Sequence changes in a nanobody against a PemK-like, MazF-like toxin

The target was a PemK-like, MazF-like toxin of a type II toxin-antitoxin system from Haloferacales.

Target sequence: MLLEQGAIIWAVDPFKDNGEGRPWLVIGNSEAPFHGEQYICLALTSKTYHDEALPLREDDYDDAPLSMQSHIMPWSVATIERKDIERYVTAVGRHPLEKALERLGRYIDIDD

Starting nanobody, numbered sequentially along the chain: EVQLVESGGGLVQAGGSLRLSCVASGITISDRAMAWYRQPPGNERDWVATIVGDMTFYADSVKGRFTVSRDNAKNTLYLQMNSLEPEDTATYYCWDNRSNIWGQGTLVTVSS

Folding the sequences together gives this model.
Amino acid sequence: MLLEQGAIIWAVDPFKDNGEGRPWLVIGNSEAPFHGEQYICLALTSKTYHDEALPLREDDYDDAPLSMQSHIMPWSVATIERKDIERYVTAVGRHPLEKALERLGRYIDIDD
Amino acid sequence: EVQLVESGGGLVQAGGSLRLSCVASGITISDRAMAWYRQPPGNERDWVATIVGDMTFYADSVKGRFTVSRDNAKNTLYLQMNSLEPEDTATYYCWDNRSNIWGQGTLVTVSS
């Protein structure tokens, strides 16, 4: 019983102690340890404070678009436990995933 | 053409049970996220439950009382509602996330 890459979920924010949820984009694949019990995710935001956030357009979604204009934050990585996932919301297609992973890859490459 | 047709609504006493059905045509429900929403009289439509693959998710207000399921052979989504409360009174809608198509709704009235 597995969420696919590109799923957008509502889950507890592990950096807040108040149990407050936020949307997350599942980017982890089936090779990750504990895949299915844990998912590697990028946070989403409805507000943009940074030029590096990636806007989601209506045609980026494979399922119903989010009601508010949303952005992927490709630097905002967390591992989300299955038990903390409150809701499946929607999904994005291959293109926004590729853009997000390329951008994250730039941030975590080894410095020269 | 995607069509979703809900049935099974009606009047039930508090503490009672009811099963809603949503028959789908134009799609195969097994490979997509499907959900139940409800709209209480004079209020906004609220999320109730989602099924995606074998995973199910529930709003806090219905956890432990409601069960979403599907019968792929009948292309039908179900919502089993137990321990009904007057606050569960609403029109219940079936929703297909991928097509963003709603059913016509079925009215559930829970009397005290």

All structures and mutation effects described here were predicted by computer rather than measured.

Variant 1. Thr50→Phe changed a CDR2 residue of the binder that only grazed the target's Tyr88. Here the mutation sharply lowered predicted binding relative to the parent sequence, which at this point was the starting nanobody. The complex could not be modelled reliably, so no new contacts could be read from it. A phenyl ring is much larger than threonine's side chain and may not have fitted beside Tyr88.

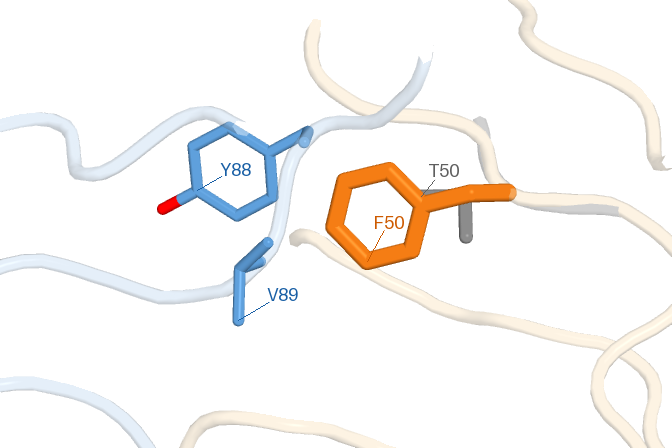
Thr50→Phe overlaid on the parent's pose near target Tyr88 and Val89, with the old side chain gray, the new one orange and target residues blue. Here and below, any dashes link polar atoms that lie close in one sampled model; the text follows the consensus of the predictions, so the two can differ.

Variant 2. Asn97→Gly removed a side chain from the binder's CDR3. The asparagine had rested against the target's Asp63, shared a backbone-to-backbone hydrogen bond with Ala64, and also hydrogen-bonded to the backbones of Ala64 and Val89. In this variant, the predicted bond with the target was far weaker than in the parent sequence. No trustworthy pose emerged. Glycine has no amide side chain and makes a loop more flexible, and either change could have loosened this anchor.

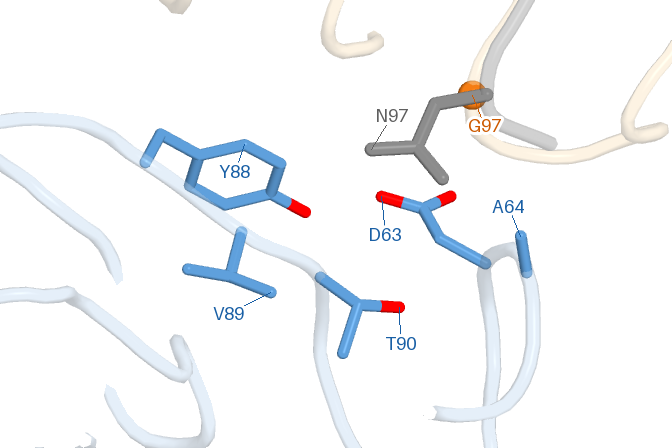
Asn97→Gly with target Asp63, Ala64, Tyr88 and Val89.

Variant 3. Asn97→Ala put a methyl group in place of the same side chain, between the target's Asp63, Ala64 and Val89. The binder bearing it was predicted to engage the target far less tightly than the parent sequence did. Its placement was again uncertain. Alanine restrains a backbone more than glycine does, so the lost side-chain hydrogen bonds were a likelier explanation than flexibility alone.

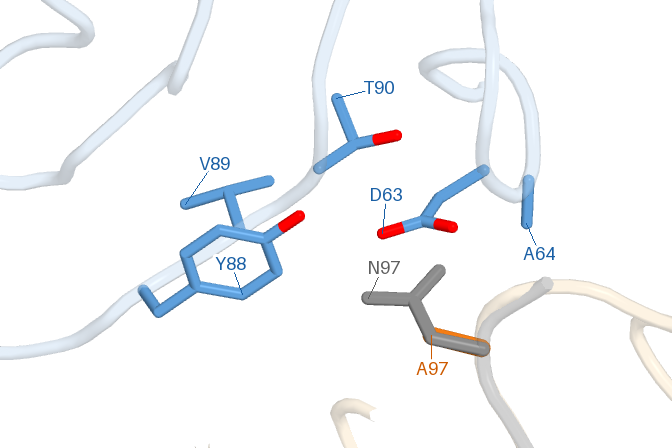
Asn97→Ala with target Asp63, Ala64, Tyr88 and Val89.

Variant 4. Asp54→Glu lengthened an acidic CDR2 side chain that lay against the target's Met1. Relative to the parent sequence, the mutation seemed to strongly disfavor formation of the modelled complex. There was no dependable structure to inspect. Because the charge was unchanged, the position of the carboxylate or aspartate's influence on the loop's shape may have mattered.

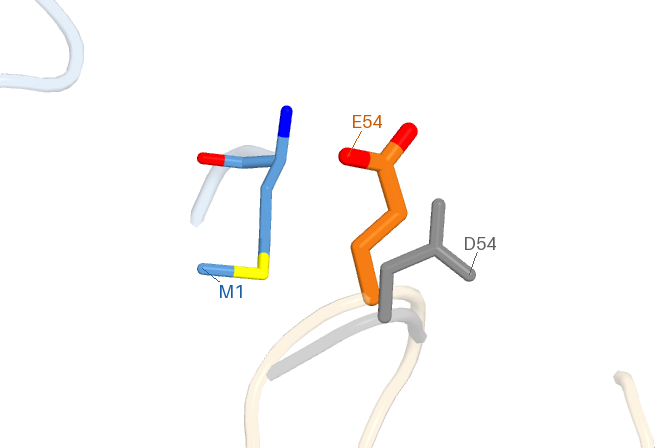
Asp54→Glu overlaid on the parent's pose beside target Met1.

Variant 5. Phe57→Ile replaced a CDR2 ring that lay along the target's Ile85, Glu86, Arg87 and Tyr88, where a loop runs into a strand. Carrying this mutation, the binder was expected to attach much less firmly. The prediction gave no clear binding position. Isoleucine is hydrophobic too, but its short, branched shape probably could not cover that stretch as a flat ring did.

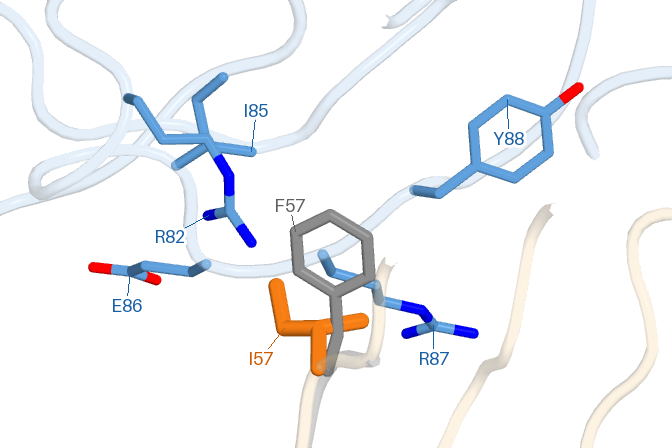
Phe57→Ile overlaid on the parent's pose with target Arg82 and Ile85 through Tyr88.

Variant 6. Val52→Ile added a carbon to a CDR2 residue in contact with the target's Tyr88. When it was applied to the binder, predicted binding went down steeply. The model could not place the nanobody with confidence, and the old contacts did not explain so large an effect from so modest a change.

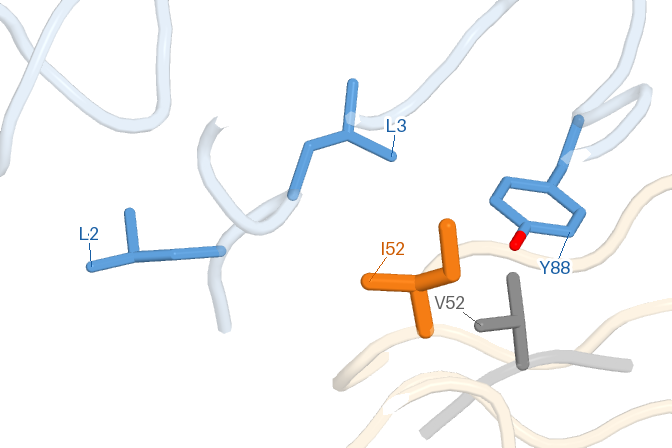
Val52→Ile with target Leu2, Leu3 and Tyr88.

Variant 7. Met55→Trp put a broad indole ring in CDR2, where methionine had touched the target's Leu2, Leu3 and the helix residue Arg82. Here the mutation greatly lowered predicted binding. No reliable arrangement of the complex was found. With the loop as it then stood, a rigid ring may have been harder to accommodate than a flexible chain.

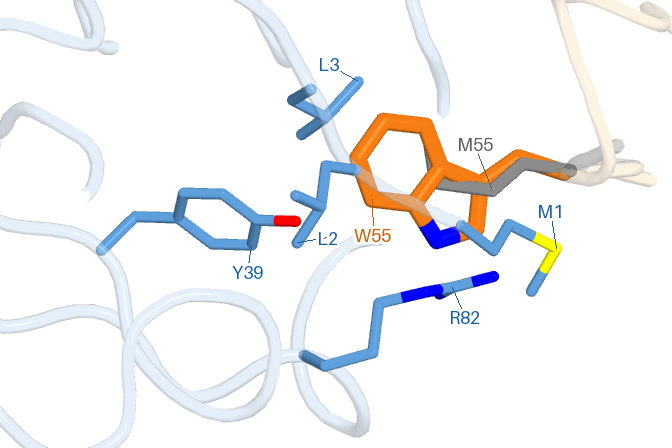
Met55→Trp overlaid on the parent's pose with target Met1, Leu2, Leu3, Tyr39 and Arg82.

Variant 8. Asp31→Asn neutralized a CDR1 residue that had no consistent contact with the target. In this variant, the computed bond with the target was much weaker than in the parent sequence. The pose was uncertain, and direct contacts offered no explanation, although an indirect effect on the loop was possible.

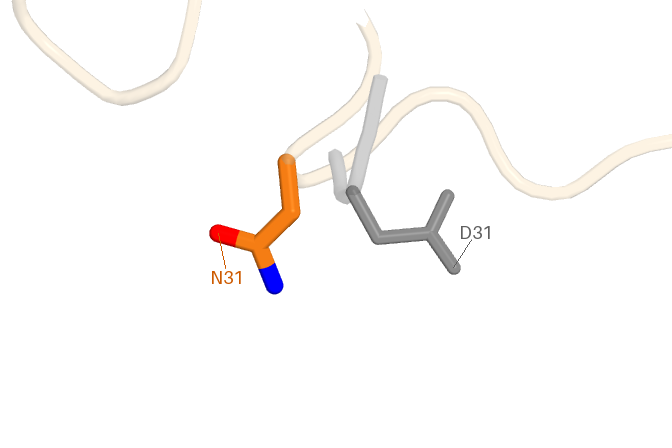
Asp31→Asn overlaid on the parent's pose, with no target residue near enough to draw.

Variant 9. Val52→Tyr placed an aromatic side chain where the binder's valine had touched only the target's Tyr88. The binder bearing it was predicted to engage the target more tightly than the parent sequence did. Tyr52 kept the Tyr88 contact and also reached Met1 and Leu3. Its long, flat side chain probably bridged the strand and the target's N-terminus, a span too wide for valine or isoleucine. This variant became the parent sequence.

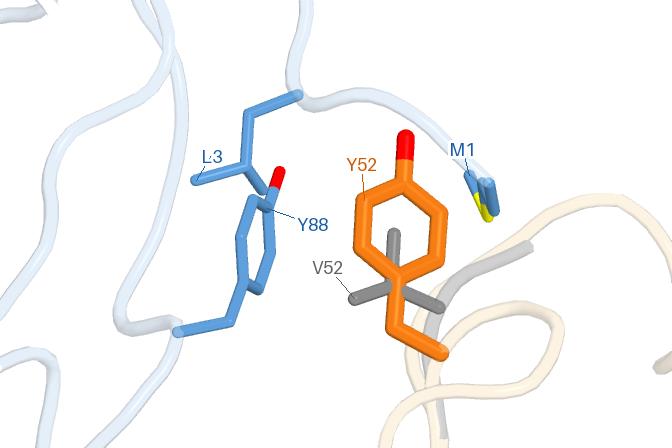
Val52→Tyr with target Met1, Leu3 and Tyr88.

Variant 10. Phe57→Met exchanged the binder's ring along target Ile85 through Tyr88 for a flexible hydrophobic chain. Relative to the parent sequence, which now carried Tyr52, the mutation seemed to strongly disfavor complex formation in the prediction. No credible pose resulted. Methionine has more reach than isoleucine, so the missing feature was probably the ring's broad, rigid face.

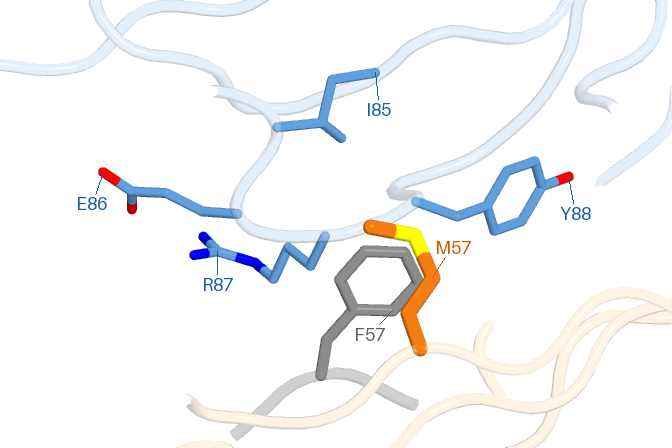
Phe57→Met with target Ile85, Glu86, Arg87 and Tyr88.

Variant 11. Tyr52→Phe removed the hydroxyl from the binder residue touching the target's Met1, Leu3 and Tyr88. Carrying this mutation, the binder was expected to attach less firmly. Phe52 still met Met1 and Tyr88 but no longer Leu3, and the binder's Met55 lost contact with Arg82. No hydrogen bond had been identified for the hydroxyl, so it may have helped by extending the side chain's reach and seating CDR2.

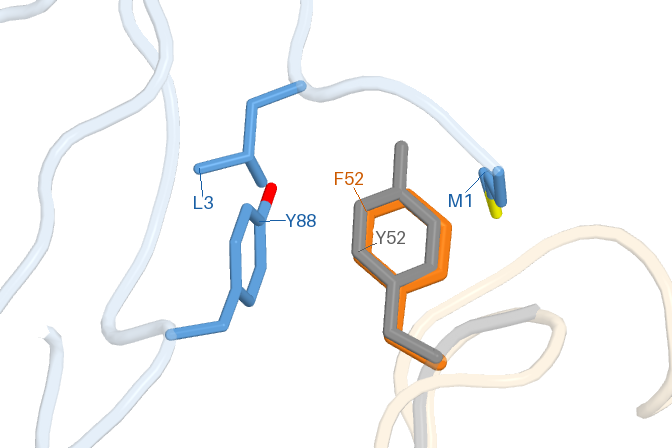
Tyr52→Phe with target Met1, Leu3 and Tyr88.

Variant 12. Asn97→His introduced a polar ring where the CDR3 asparagine had contacted the target's Asp63, Ala64 and Val89. When it was applied to the binder, predicted binding went down. His97 kept the Asp63 contact, the backbone-to-backbone bond with Ala64 and the hydrogen bond to Val89's backbone, and it also touched Tyr88. The additional hydrogen bond to Ala64 disappeared, as did the contact between binder Asp54 and target Met1. Histidine apparently reproduced only part of the amide's geometry.

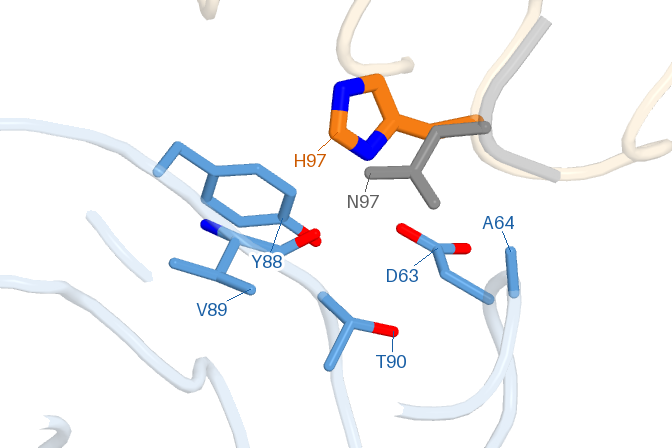
Asn97→His with target Asp63, Ala64, Tyr88 and Val89.

Variant 13. Gly53→Lys added a long, positively charged side chain at a CDR2 position that had only brushed the target's Met1. Here the mutation lowered predicted binding. Lys53 leaned against Met1 and formed a salt bridge with Glu4. However, the binder's Tyr52 lost Met1, its Met55 lost Arg82, and its framework Tyr37 lost a hydrogen bond to Arg87. The new charge pair probably did not make up for unsettling the rest of the interface.

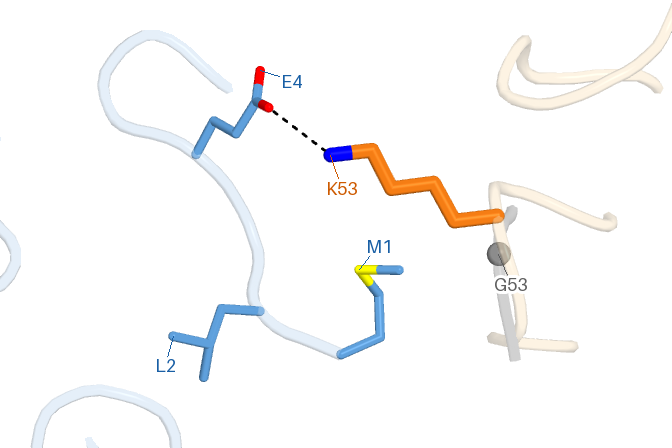
Gly53→Lys with target Met1, Leu2 and Glu4.

Variant 14. Ala33→Trp enlarged a CDR1 residue whose methyl group sat against the target's Tyr88. In this variant, the predicted bond with the target was far weaker than in the parent sequence. The model settled on no convincing pose. Since alanine already reached Tyr88, there was probably too little room for an indole.

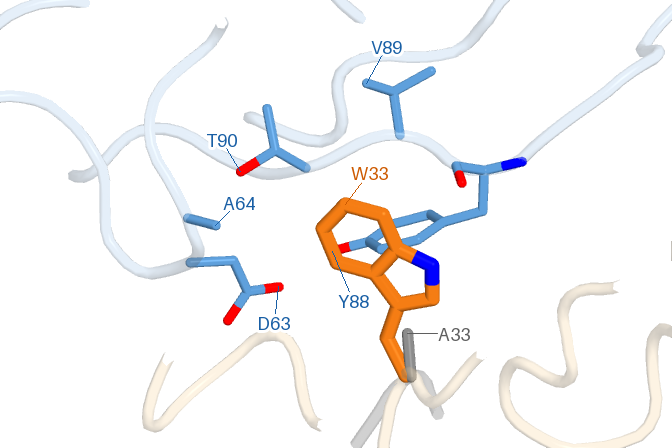
Ala33→Trp overlaid on the parent's pose with target Asp63, Ala64, Tyr88 and Val89.

Variant 15. Met55→Trp was made again, now alongside Tyr52, in a parent whose methionine touched the target's Leu3 and Arg82. The binder bearing it was predicted to engage the target more tightly than the parent sequence did. Trp55 kept both contacts, added Ile85 and hydrogen-bonded to the backbone of Met1. An indole offers both a wide surface and an NH donor, which likely suited this site. The only difference from variant 7 was at position 52, so Tyr52 may have positioned the loop to accept the ring. The variant with both Tyr52 and Trp55 became the parent sequence.

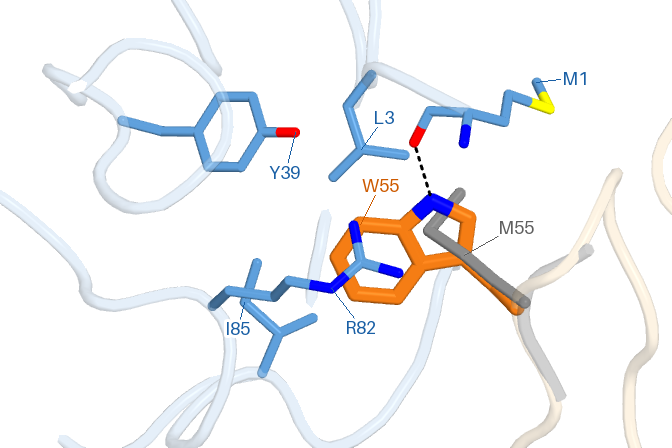
Met55→Trp with target Met1, Leu3, Tyr39, Arg82 and Ile85.

Variant 16. Asn97→Asp kept the shape of the binder's side chain beside target Asp63, Ala64 and Val89 but made it negative. Relative to the parent sequence, the mutation seemed to strongly disfavor formation of the modelled complex. The pose shifted, leaving Asp97 against the target's Glu20 and near the like charge of Glu86. The binder's Asp54 lost its Met1 contact and a salt bridge with Arg82. A carboxylate cannot donate hydrogen bonds as an amide does, and Asp63 probably repelled it from the original site.

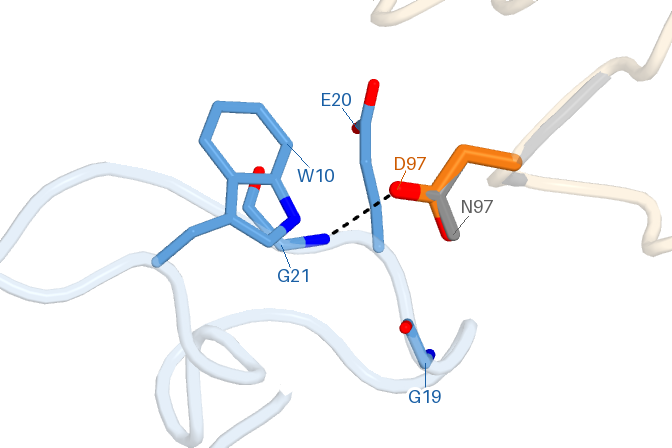
Asn97→Asp with the parent overlaid on the variant's pose, near target Trp10, Gly19, Glu20 and Gly21.

Variant 17. Phe57→Leu put a branched aliphatic side chain where the binder's ring met target Ile85 through Tyr88. Carrying this mutation, the binder was expected to attach far less firmly. Its position on the target could not be determined. Together with isoleucine and methionine, leucine suggested that hydrophobicity alone was insufficient here.

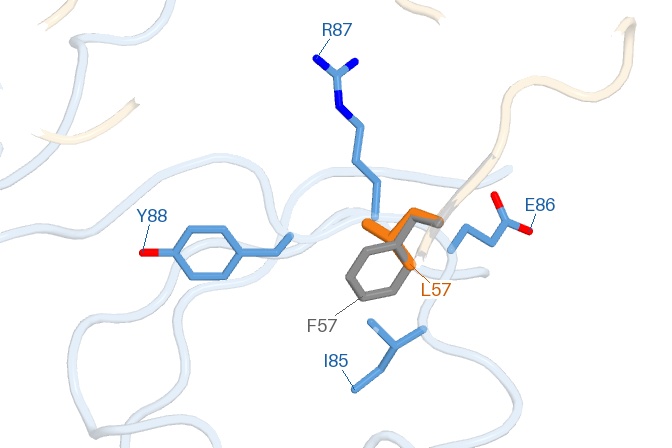
Phe57→Leu overlaid on the parent's pose with target Ile85, Glu86, Arg87 and Tyr88.

Variant 18. Asn97→Ser shortened the polar CDR3 side chain lying among the target's Asp63, Ala64 and Val89. When it was applied to the binder, predicted binding went down. Ser97 retained the Asp63 contact and the backbone-to-backbone bond with Ala64, but lost the other hydrogen bonds to Ala64 and Val89. Serine was probably too short to link the target's loop and strand as asparagine had.

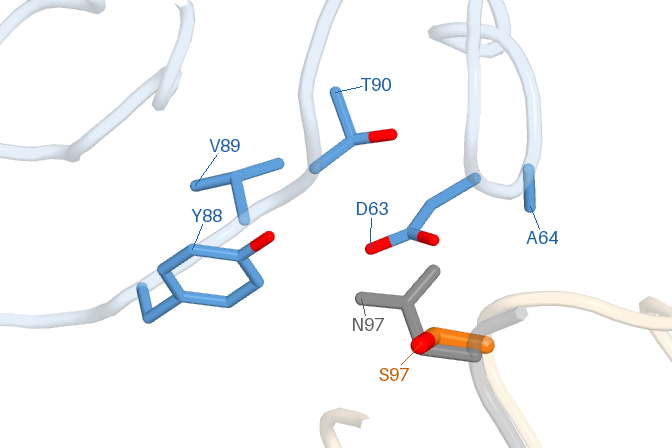
Asn97→Ser with target Asp63, Ala64, Tyr88 and Val89.

Variant 19. Phe57→Tyr added a hydroxyl to the binder's ring lying along target Ile85 through Tyr88. Here the mutation sharply lowered predicted binding, and no reliable pose was obtained. An aromatic ring was therefore not enough either. The hydroxyl may have been crowded, or buried without a hydrogen-bonding partner.

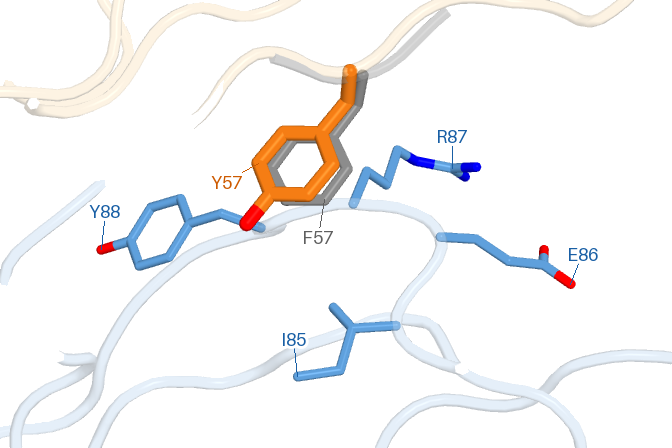
Phe57→Tyr overlaid on the parent's pose with target Ile85, Glu86, Arg87 and Tyr88.

The best design overall was variant 15, carrying Val52→Tyr + Met55→Trp. Its predicted binding was far better than that of the starting nanobody, and its interface was modelled with confidence.

Final sequence: EVQLVESGGGLVQAGGSLRLSCVASGITISDRAMAWYRQPPGNERDWVATIYGDWTFYADSVKGRFTVSRDNAKNTLYLQMNSLEPEDTATYYCWDNRSNIWGQGTLVTVSS

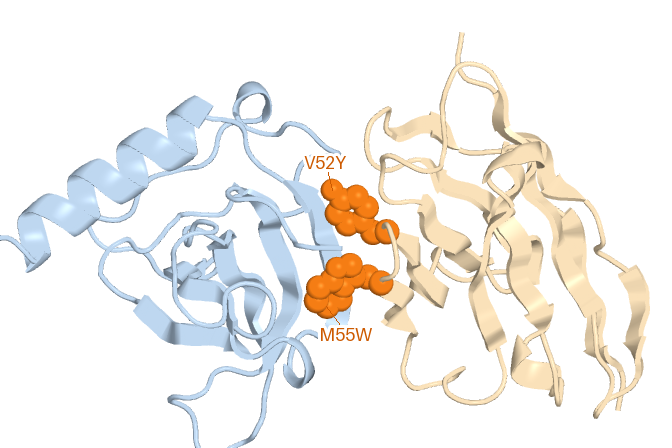
The whole final complex, with the target pale blue, the binder pale orange and the side chains that differ from the start shown as orange spheres.

The predictions favored a binder that covered the target's strand around Tyr88 and its N-terminus with aromatic CDR2 side chains. Tyrosine at binder position 52 joined Met1 and Leu3 to Tyr88. Tryptophan at 55 reached Met1, Leu3, Arg82 and Ile85, but helped only with Tyr52 present. Position 57 called for phenylalanine along Ile85 through Tyr88. Between these rings, the predictions preferred glycine at 53 and aspartate at 54, which in the final model hydrogen-bonded to Met1's backbone and formed a salt bridge with Arg82.

In CDR3, the predictions favored asparagine at 97, a neutral amide able to reach the target's backbone at both Ala64 and Val89. Around it, the binder's Arg98 paired with Asp63, and Trp95 and Asn100 touched Ala64, while framework Tyr37 and Trp47 held Arg87. These supporting residues were never mutated, so their side-chain preferences remained untested.

The changes to avoid, according to the predictions, were large rings at binder positions 33 and 50 beside Tyr88, a negative charge or a shorter or bulkier side chain at 97, and a salt bridge from 53 gained at the cost of established contacts. Even conservative swaps at 31, 52, 54 and 57 were disfavored, suggesting that a side chain's exact shape and chemistry mattered more than its general class.